Scientist: An exposed glutamate, with an arginine right beside it, marks a largely helical site on a Fibrobacter HAD-superfamily hydrolase (subfamily IA, variant 3).

The target sequence is: MLKNYIFDLGGVLLDIRMKNAYERFVALGLPPAELEPGGSVYKLMEDYQLGYVTTAEFCQQVAGKCISNARCAANVFARSAAAPTTPRDIEEAWNSICLGVADRKLQALRRLRKTEGVASVSLLSNTNELHWECCCQNWFNANGNKLEDFFDKIFLSQELHLQKPDPEIFKTAIRELGASPAETIFLDDSPVNTAAAAACGLQTLTVTADIDWVEALGI

The starting minibinder, 89 residues long, is: SEEEQLEEIKRLARKLKKKAEKAMEEKPDDPELQEAMEGIVEIISNTLKVAGNPSFMKELMQGQINVLREFLPGDEEDLKEIEEEIAKV

A model of the two together, with the target as the first chain:
Amino acid sequence: MLKNYIFDLGGVLLDIRMKNAYERFVALGLPPAELEPGGSVYKLMEDYQLGYVTTAEFCQQVAGKCISNARCAANVFARSAAAPTTPRDIEEAWNSICLGVADRKLQALRRLRKTEGVASVSLLSNTNELHWECCCQNWFNANGNKLEDFFDKIFLSQELHLQKPDPEIFKTAIRELGASPAETIFLDDSPVNTAAAAACGLQTLTVTADIDWVEALGI
Amino acid sequence: SEEEQLEEIKRLARKLKKKAEKAMEEKPDDPELQEAMEGIVEIISNTLKVAGNPSFMKELMQGQINVLREFLPGDEEDLKEIEEEIAKV
């Protein structure tokens, strides 16, 4: 009998399009090479996910790598004069990744938490401060929703300084929940992450375009 | 189709890039024009590498047209035509 449910955020609860940020960063004057493996913004995004740089540092450093001819980018964002790319421009572009959390998923989490025999529902995400705040403001704490309606515990990479597929993040979550791994299911859209969780003794469900977890869990 | 829309907006973006490049060739001693046109060329060149959203590309190209209008008042008729083609995408 499964007692504990741990959900990924992106690709499971939150619809995302990573390319939105890349297109917007480049339109703001960021050289595309910075976004590739080995590029400085690529490295910066990794550090931001682990909480090693602040939101201010992330936005300032990305803006600082944008070319000085950001005049063209200013017109895209409805600015009438030539202006350098700002940290606020970066924040807005970065948050464009977050497309939304469907209401049916939110209601499914509510039903799951009220289900007989369910001990906990938790979130475990490789994310960052901006995206997490965006999700809370727009979906989990909006329209009469409260974050505590959906989750008993929340495990975020930027707060733990750990990320999937590192086994330590799964071990930390299990320890904090006081949970048996064999009675805990982890749902993620990444086979690498579900394989890592399974190696830690968790039950898993890899979410794909063809596998709707609301239906798969029967809720 | 969205793929057809994306290819059409990319074609129009390349027309705007060429217009900026031509302006740079015609007015080599105008440093403000050189800087603005170099910016347009760089932004279009880089965004063509990552473009996947026709709606976003249309907004971006309108921004380039606005800059081109500022520096190339003699080209208003051509810019208006391109602007109308973008709107139809």
């Amino acid at each position: 009998m499964l007692k504990n449910y741990i959900f990924d955020l992106g690709g499971v609860l939150l619809d995302i399009r990573m390319k939105n940020a890349y297109e917007r960063f480049v339109a703001l004057g960021l050289p595309p090479a910075e976004l590739e493996p080995g590029g400085s913004v690529y490295k910066l995004m990794e550090d931001y996910q682990l909480g090693y740089v602040t939101t201010a540092e992330f936005c300032q450093q990305v803006a600082g790598k944008c070319i000085s001819n950001a005049r063209c980018a200013a017109n895209v964002f409805a600015r009438s004069a030539a202006a350098p790319t700002t940290p606020r421009d970066i924040e807005e572009a970065w948050n464009s990744i977050c497309l939304g959390v469907a209401d049916r998923k939110l209601q499914a989490l509510r039903r799951l938490r009220k289900t007989e025999g369910v001990a906990s529902v938790s979130l475990l995400s490789n994310t960052n401060e901006l995206h997490w705040e965006c999700c809370c403001q727009n979906w989990f704490n909006a329209n009469g929703n409260k974050l505590e309606d959906f989750f008993d515990k929340i495990f975020l990479s930027q707060e733990l300084h750990l990320q999937k597929p590192d086994p330590e993040i799964f071990k930390t979550a299990i320890r904090e929940l006081g949970a048996s791994p064999a009675e805990t299911i982890f749902l993620d859209d990444s086979p690498v992450n579900t394989a890592a969780a399974a190696a830690c003794g968790l039950q898993t469900l890899t979410v794909t375009a063809d596998i709707d977890w609301v239906e798969a869990l029967g809720i | 189709s969205e793929e057809e829309q994306l290819e059409e907006i990319k074609r129009l973006a390349r027309k705007l890039k060429k217009k900026a490049e031509k302006a740079m060739e015609e007015k080599p001693d105008d440093p403000e024009l050189q800087e603005a046109m170099e910016g347009i060329v760089e932004i279009i060149s880089n965004t063509l590498k990552v473009a996947g959203n026709p709606s976003f590309m249309k907004e971006l190209m309108q921004g380039q047209i606005n800059v081109l209008r500022e520096f190339l008042p003699g080209d208003e008729e051509d810019l208006k035509e391109i602007e109308e083609e973008i709107a139809k995408v």

How do they meet?

Colleague: All structures and binding outcomes here are predictions from modeled complexes, not measurements. The binder's second helix lays Glu42, Ile43, Asn46, Thr47 and Val50 across the site. The backbone of its loop residue Gly52 hydrogen-bonds to that glutamate, target Glu23, and its third helix adds Phe56 and Leu60 around target Ala27.

Scientist: Is binding impaired by Ala36Tyr/Gly39Met/Thr47Tyr?

Colleague: Yes, severely, the prediction says. Binder Ala36 and Gly39 lie near target Arg71 and Cys72, respectively, and Thr47 rests against target Val26 and Ala27. The variant has no reliable placement, perhaps because larger side chains crowd this face of the second helix.

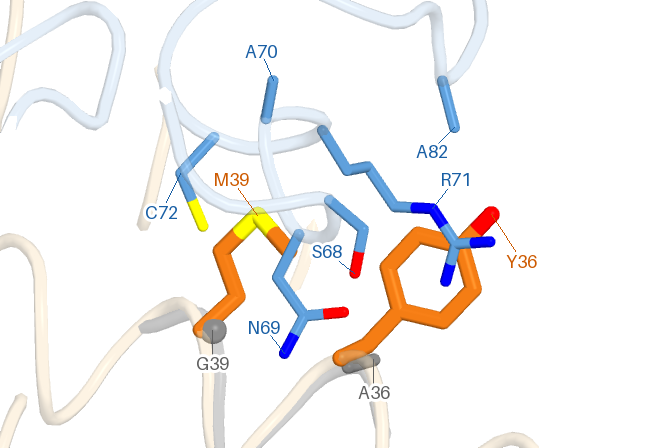
Gly39Met and Ala36Tyr laid onto the earlier pose near target Asn69, Arg71 and Cys72, with old side chains gray, new ones orange and target residues blue. Dashes in these pictures mark polar contacts in a single prediction; the description keeps to bonds found in a majority of the models.

Scientist: Does Asn53Ser leave binding intact?

Colleague: No, predicted binding drops sharply. Asn53, in the binder's loop, only brushes target Arg17 and Glu23, yet with serine no dependable complex emerges. Such light contacts don't explain the loss.

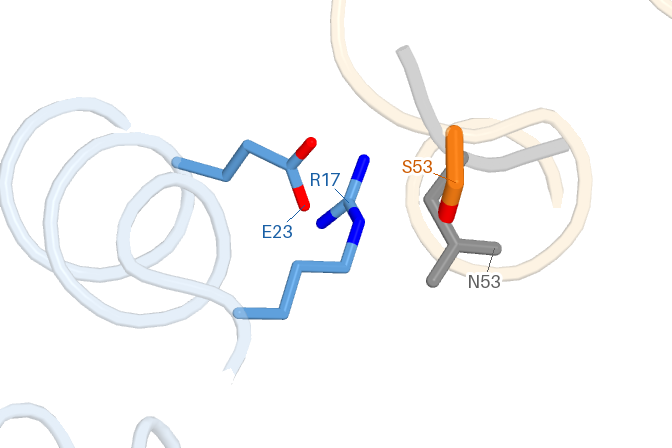
Asn53Ser beside target Arg17 and Glu23.

Scientist: Is Phe56Asn/Leu60Ala/Gln64Tyr likely to be harmful to binding?

Colleague: Yes, very harmful in the model. Binder Phe56 covers target Glu23, Arg24 and Ala27, Leu60 meets target Ala27 and Val76, and Gln64 has no steady partner. Stripping nonpolar bulk from the third helix plausibly explains why the variant cannot be placed.

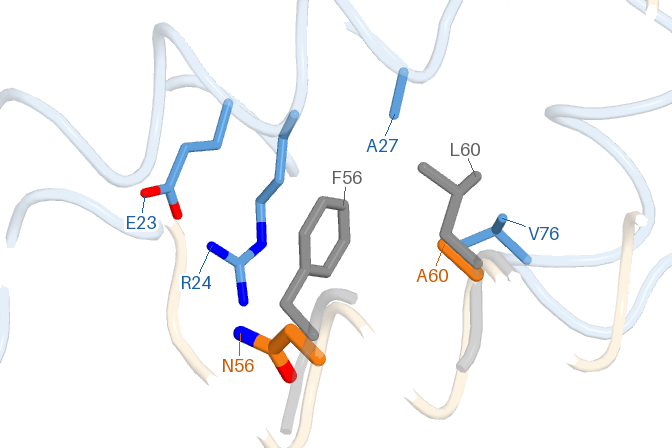
Phe56Asn and Leu60Ala laid onto the earlier pose by target Glu23, Arg24, Ala27 and Val76.

Scientist: Suppose the binder acquires Asn46Asp/Thr47Gln/Asn53Asp. Which way would binding move?

Colleague: Upward, by prediction, making this the best design so far. Binder Asp46 keeps the contact with target Pro32. Gln47 trades threonine's packing for a hydrogen bond to the backbone of target Glu23. Asp53 forms a salt bridge with target Arg17 and a backbone hydrogen bond to Glu23, despite their like charges. Binder Lys49 also reaches Pro32, while Glu42 leaves target Ile67. The new polar bonds probably help, but no replacement is isolated.

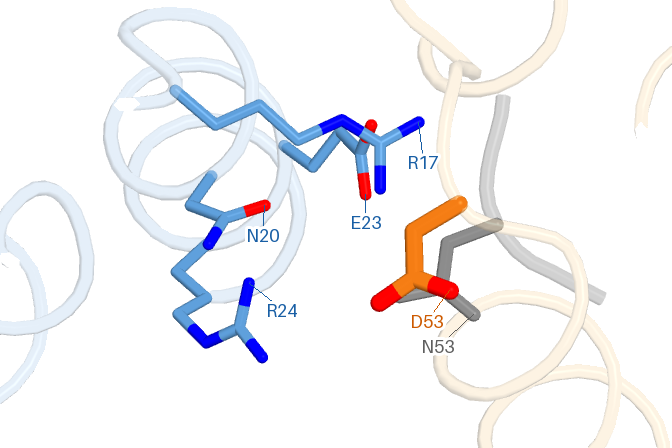
Asn53Asp among target Arg17, Asn20, Glu23 and Arg24.

Scientist: If that design carried Glu42Asp/Asp53His/Phe56Leu, would binding get stronger?

Colleague: No, it is predicted to weaken greatly, with no credible pose. Binder Glu42 has no steady contact to lose, but histidine lacks the negative charge that suits target Arg17, and leucine offers less surface than Phe56 around target Ala27. Either could matter.

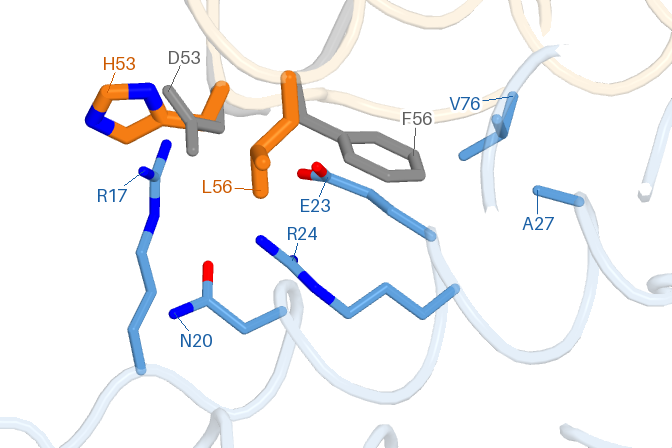
Phe56Leu and Asp53His laid onto the earlier pose by target Arg17, Glu23, Arg24 and Ala27.

Scientist: Is binding impaired by Glu2Gly/Gln64Leu?

Colleague: Yes, heavily, as modeled. Glu2 on the binder's first helix only grazes target Arg17, as Gln64 does target Asn75. The contacts give little reason for the pose becoming so uncertain.

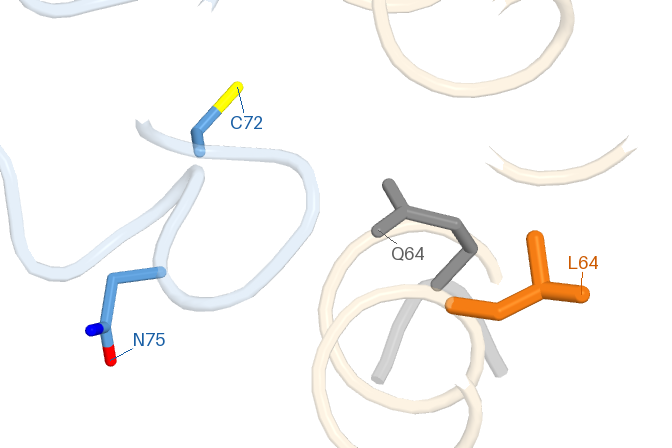
Gln64Leu near target Cys72 and Asn75.

Scientist: Does Ile43Phe/Val50Leu leave binding intact?

Colleague: No, predicted binding falls. Binder position 43 shifts from target Asn69 and Cys72 to Ala27 and Arg71. Leu50 keeps valine's partners, target Glu23 and Val26, adding Tyr22 and a backbone hydrogen bond to Lys19. Binder Asp53 gains a salt bridge with target Arg24 but stops packing against Arg17, and Lys49 leaves target Pro32. New contacts need not mean a better fit.

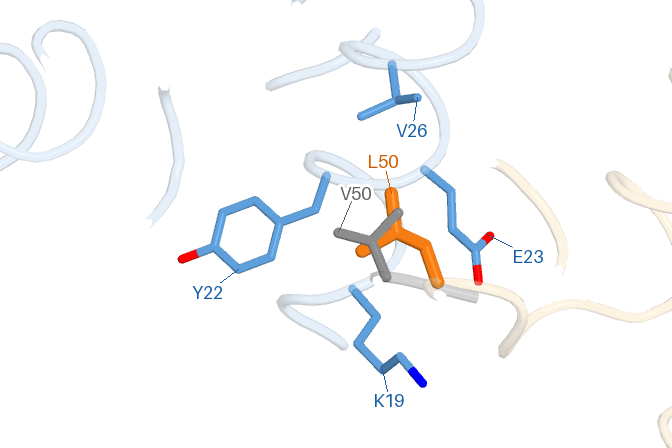
Val50Leu among target Lys19, Tyr22, Glu23 and Val26.

Scientist: Is Glu2Asp/Ile43Val/Asp46Ser likely to be harmful?

Colleague: Yes, likely very harmful, and the model settles on no pose. Each binder side chain shrinks: Glu2 near target Arg17, Ile43 against Asn69 and Cys72, and Asp46 against Pro32. They may no longer reach.

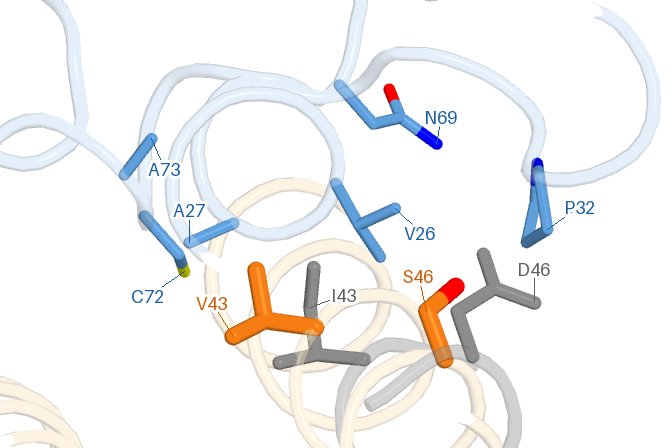
Ile43Val and Asp46Ser near target Pro32, Asn69 and Cys72.

Scientist: Which way would Glu35Ile/Phe56Ser/Gly63Phe move binding?

Colleague: Steeply downward, the prediction suggests, leaving no trustworthy complex. Binder Glu35 has no steady partner and Gly63 just skims target Asn75. Serine cannot supply Phe56's broad nonpolar surface around target Ala27, though added bulk at binder position 63 could also interfere.

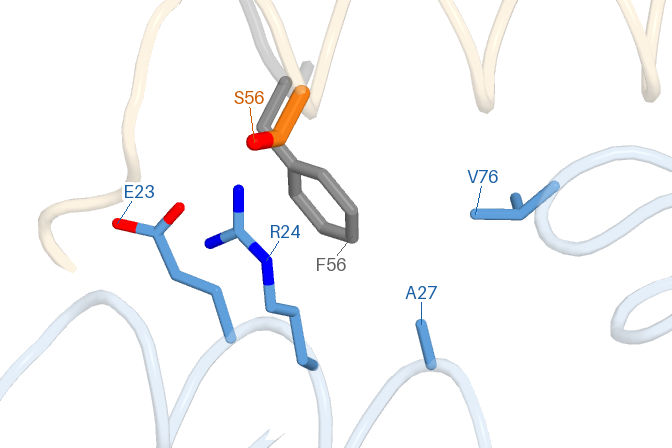
Phe56Ser laid onto the earlier pose by target Glu23, Arg24, Ala27 and Val76.

Scientist: With Ile43Phe alone, would binding get stronger?

Colleague: Yes, much stronger by prediction, and this becomes the best design so far. Where isoleucine meets target Asn69 and Cys72, the ring spans Ala27 and Cys72, probably filling the space between these small side chains. Binder Gly39 gains a backbone hydrogen bond to target Asn69, and Val67 settles against target Arg71. This points to Val50Leu as the liability in the earlier pair.

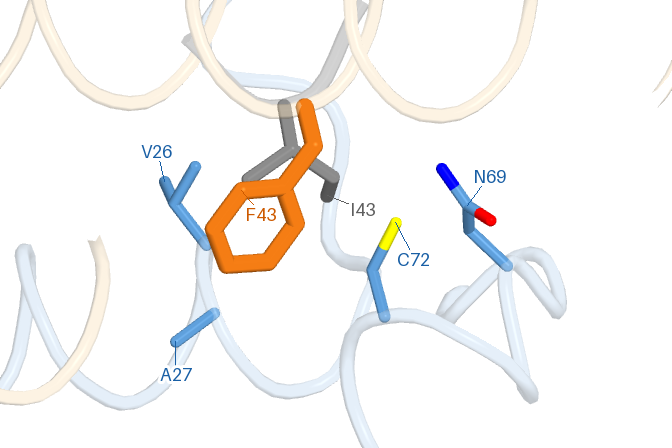
Ile43Phe among target Val26, Ala27, Asn69 and Cys72.

Scientist: Is that design's binding impaired by Phe43Leu/Gln47Ala?

Colleague: Yes, badly, in the model. Binder Leu43 merely grazes target Val26 and Ala27, and alanine cannot make Gln47's hydrogen bond to target Glu23. The binder shifts: its Val50 gains target Tyr22, but its Gly39 loses target Asn69, and its Val67 and Phe71 lose target Arg71. The smaller side chains seem unable to seat the helix.

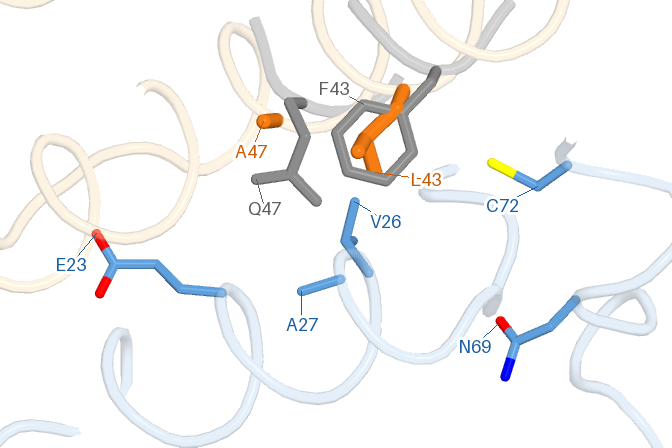
Phe43Leu and Gln47Ala near target Glu23, Val26, Ala27 and Cys72.

Scientist: Does Ala51Leu/Phe56His leave binding intact?

Colleague: No, the predicted loss is large and the placement unresolved. Leucine may crowd the binder's loop, where Ala51 lightly touches target Lys19 and Glu23. Histidine keeps a ring at binder position 56, but a smaller, more polar one that may suit target Ala27 poorly.

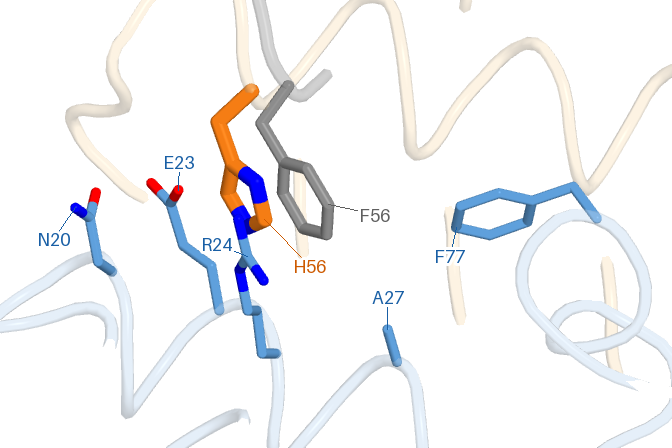
Phe56His beside target Glu23, Arg24, Ala27 and Phe77.

Scientist: Is Val50Leu/Asp53His/Asn66Asp likely to be harmful?

Colleague: Yes, very, according to the model, which places the binder differently. Binder positions 50 and 53 lose their hold around target Arg17, Glu23 and Val26. Position 66, formerly near target Asn75, now brushes Ala195 and Ala198. Leu50 and His53 both appear in earlier setbacks, so either may contribute.

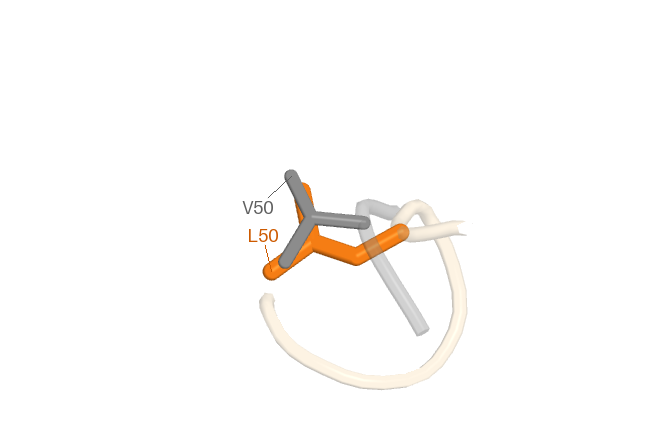
Val50Leu with the old binder laid onto the new pose, and no target residue close enough to draw.

Scientist: Which way would Gly52Met/Phe56Leu move binding?

Colleague: Far downward, as computed, with no convincing pose. Binder Gly52 hydrogen-bonds through its backbone to target Arg17 and Glu23, and methionine may disfavor the loop shape that allows this. The Phe56 ring also goes, so the effects cannot be separated.

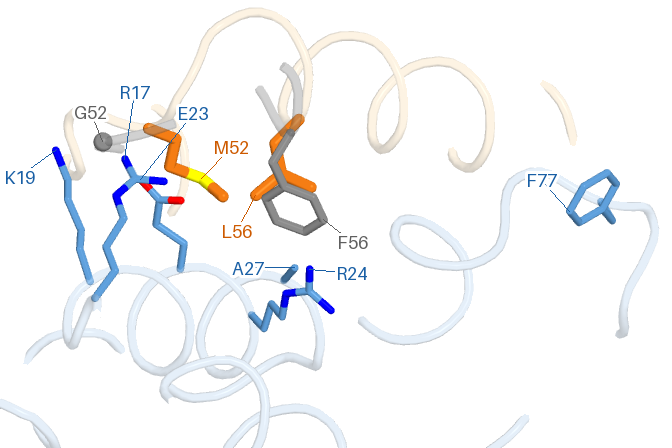
Phe56Leu and Gly52Met near target Arg17, Glu23, Arg24 and Ala27.

Scientist: With Ile40Leu/Glu42Gln, would binding get stronger?

Colleague: Yes, it is predicted to, and this is now the best design so far. Binder Leu40, like isoleucine, only brushes target Cys72, and position 42 still has no steady partner. Binder Glu70 gains a salt bridge with target Arg71, so the benefit may be indirect; the replaced residues' own contacts don't explain it.

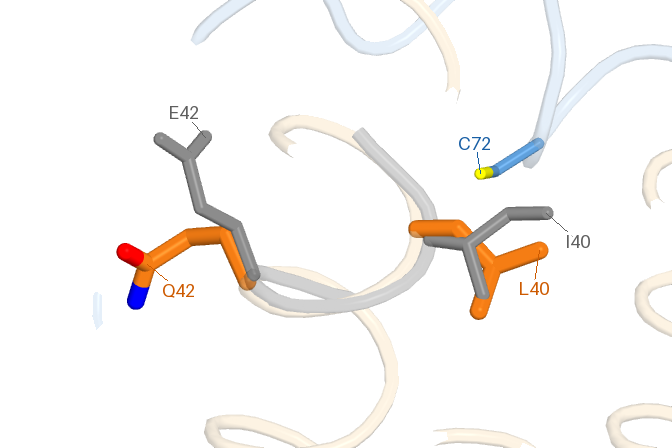
Ile40Leu and Glu42Gln with target Cys72.

Scientist: Is binding impaired by Phe71Leu?

Colleague: No, predicted binding is essentially preserved. Phe71 on the binder's third helix leans against target Arg71, while leucine makes no steady contact, so that packing seems dispensable. With no gain, phenylalanine stays.

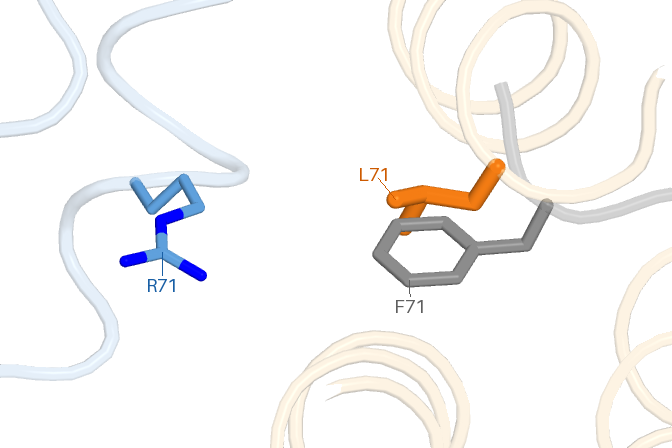
Binder Phe71Leu beside target Arg71.

Scientist: Does Leu40Phe/Phe43Gly/Asp46Trp leave binding intact?

Colleague: No, the modeled loss is large. Binder Trp46 extends aspartate's contact with target Pro32 to Leu30, Pro31 and Ala70, but Phe40 only skims target Asn69, and Gly43 gives up the ring between target Ala27 and Cys72. The binder shifts, its Val50 gaining Pro32 while its Gly39, Gln64 and Val67 lose target Asn69, Cys72 and Arg71. Bulk elsewhere apparently cannot make up for that ring.

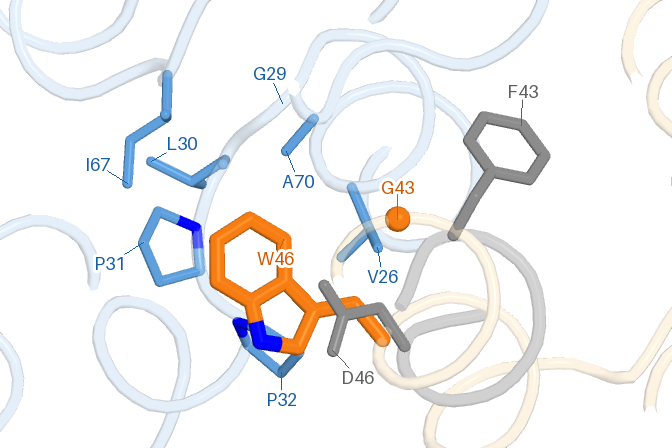
Asp46Trp and Phe43Gly near target Val26, Leu30, Pro31, Pro32 and Ala70.

Scientist: Which design is best overall?

Colleague: The one carrying Ile40Leu/Glu42Gln/Ile43Phe/Asn46Asp/Thr47Gln/Asn53Asp. Its interface is confidently modeled, and its predicted binding far exceeds the starting design's.

Its sequence is: SEEEQLEEIKRLARKLKKKAEKAMEEKPDDPELQEAMEGLVQFISDQLKVAGDPSFMKELMQGQINVLREFLPGDEEDLKEIEEEIAKV

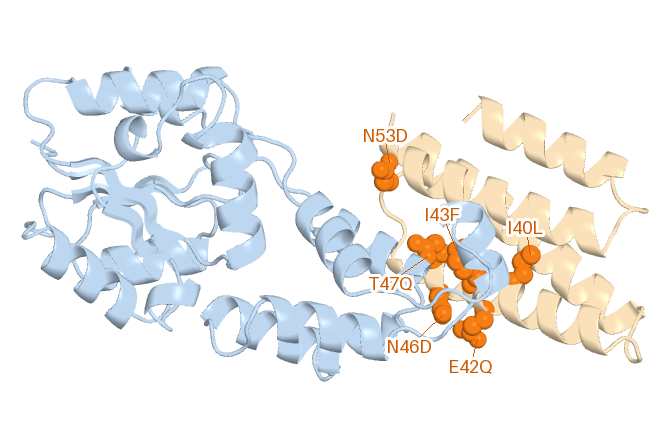
The whole final complex, with the target pale blue, the binder pale orange and side chains that differ from the start as orange spheres.

Scientist: So what does this target want from a binder?

Colleague: The predictions favor nonpolar cover around target Ala27, from binder Phe43, Phe56 and Leu60. Phe43 has the clearest support. Every variant lacking Phe56 fares far worse, though each carries other replacements too.

Around target Glu23, they favor a compact valine at binder position 50, a glutamine at 47 that reaches the target backbone, and Gly52 and Asp53 for the loop's backbone hydrogen bonds. Acidic side chains suit the flanking arginines: in the final model, binder Glu2 pairs with target Arg17, which Asp53 lies against, and Glu70 pairs with target Arg71. Binder Asp46 and Lys49 cover target Pro32, and Gly39 bonds to target Asn69.

They argue against shrinking binder position 43, leucine at 50 and serine at 53 and, less directly, against losing the ring at 56, histidine at 53 or added bulk at 39, 51 and 52.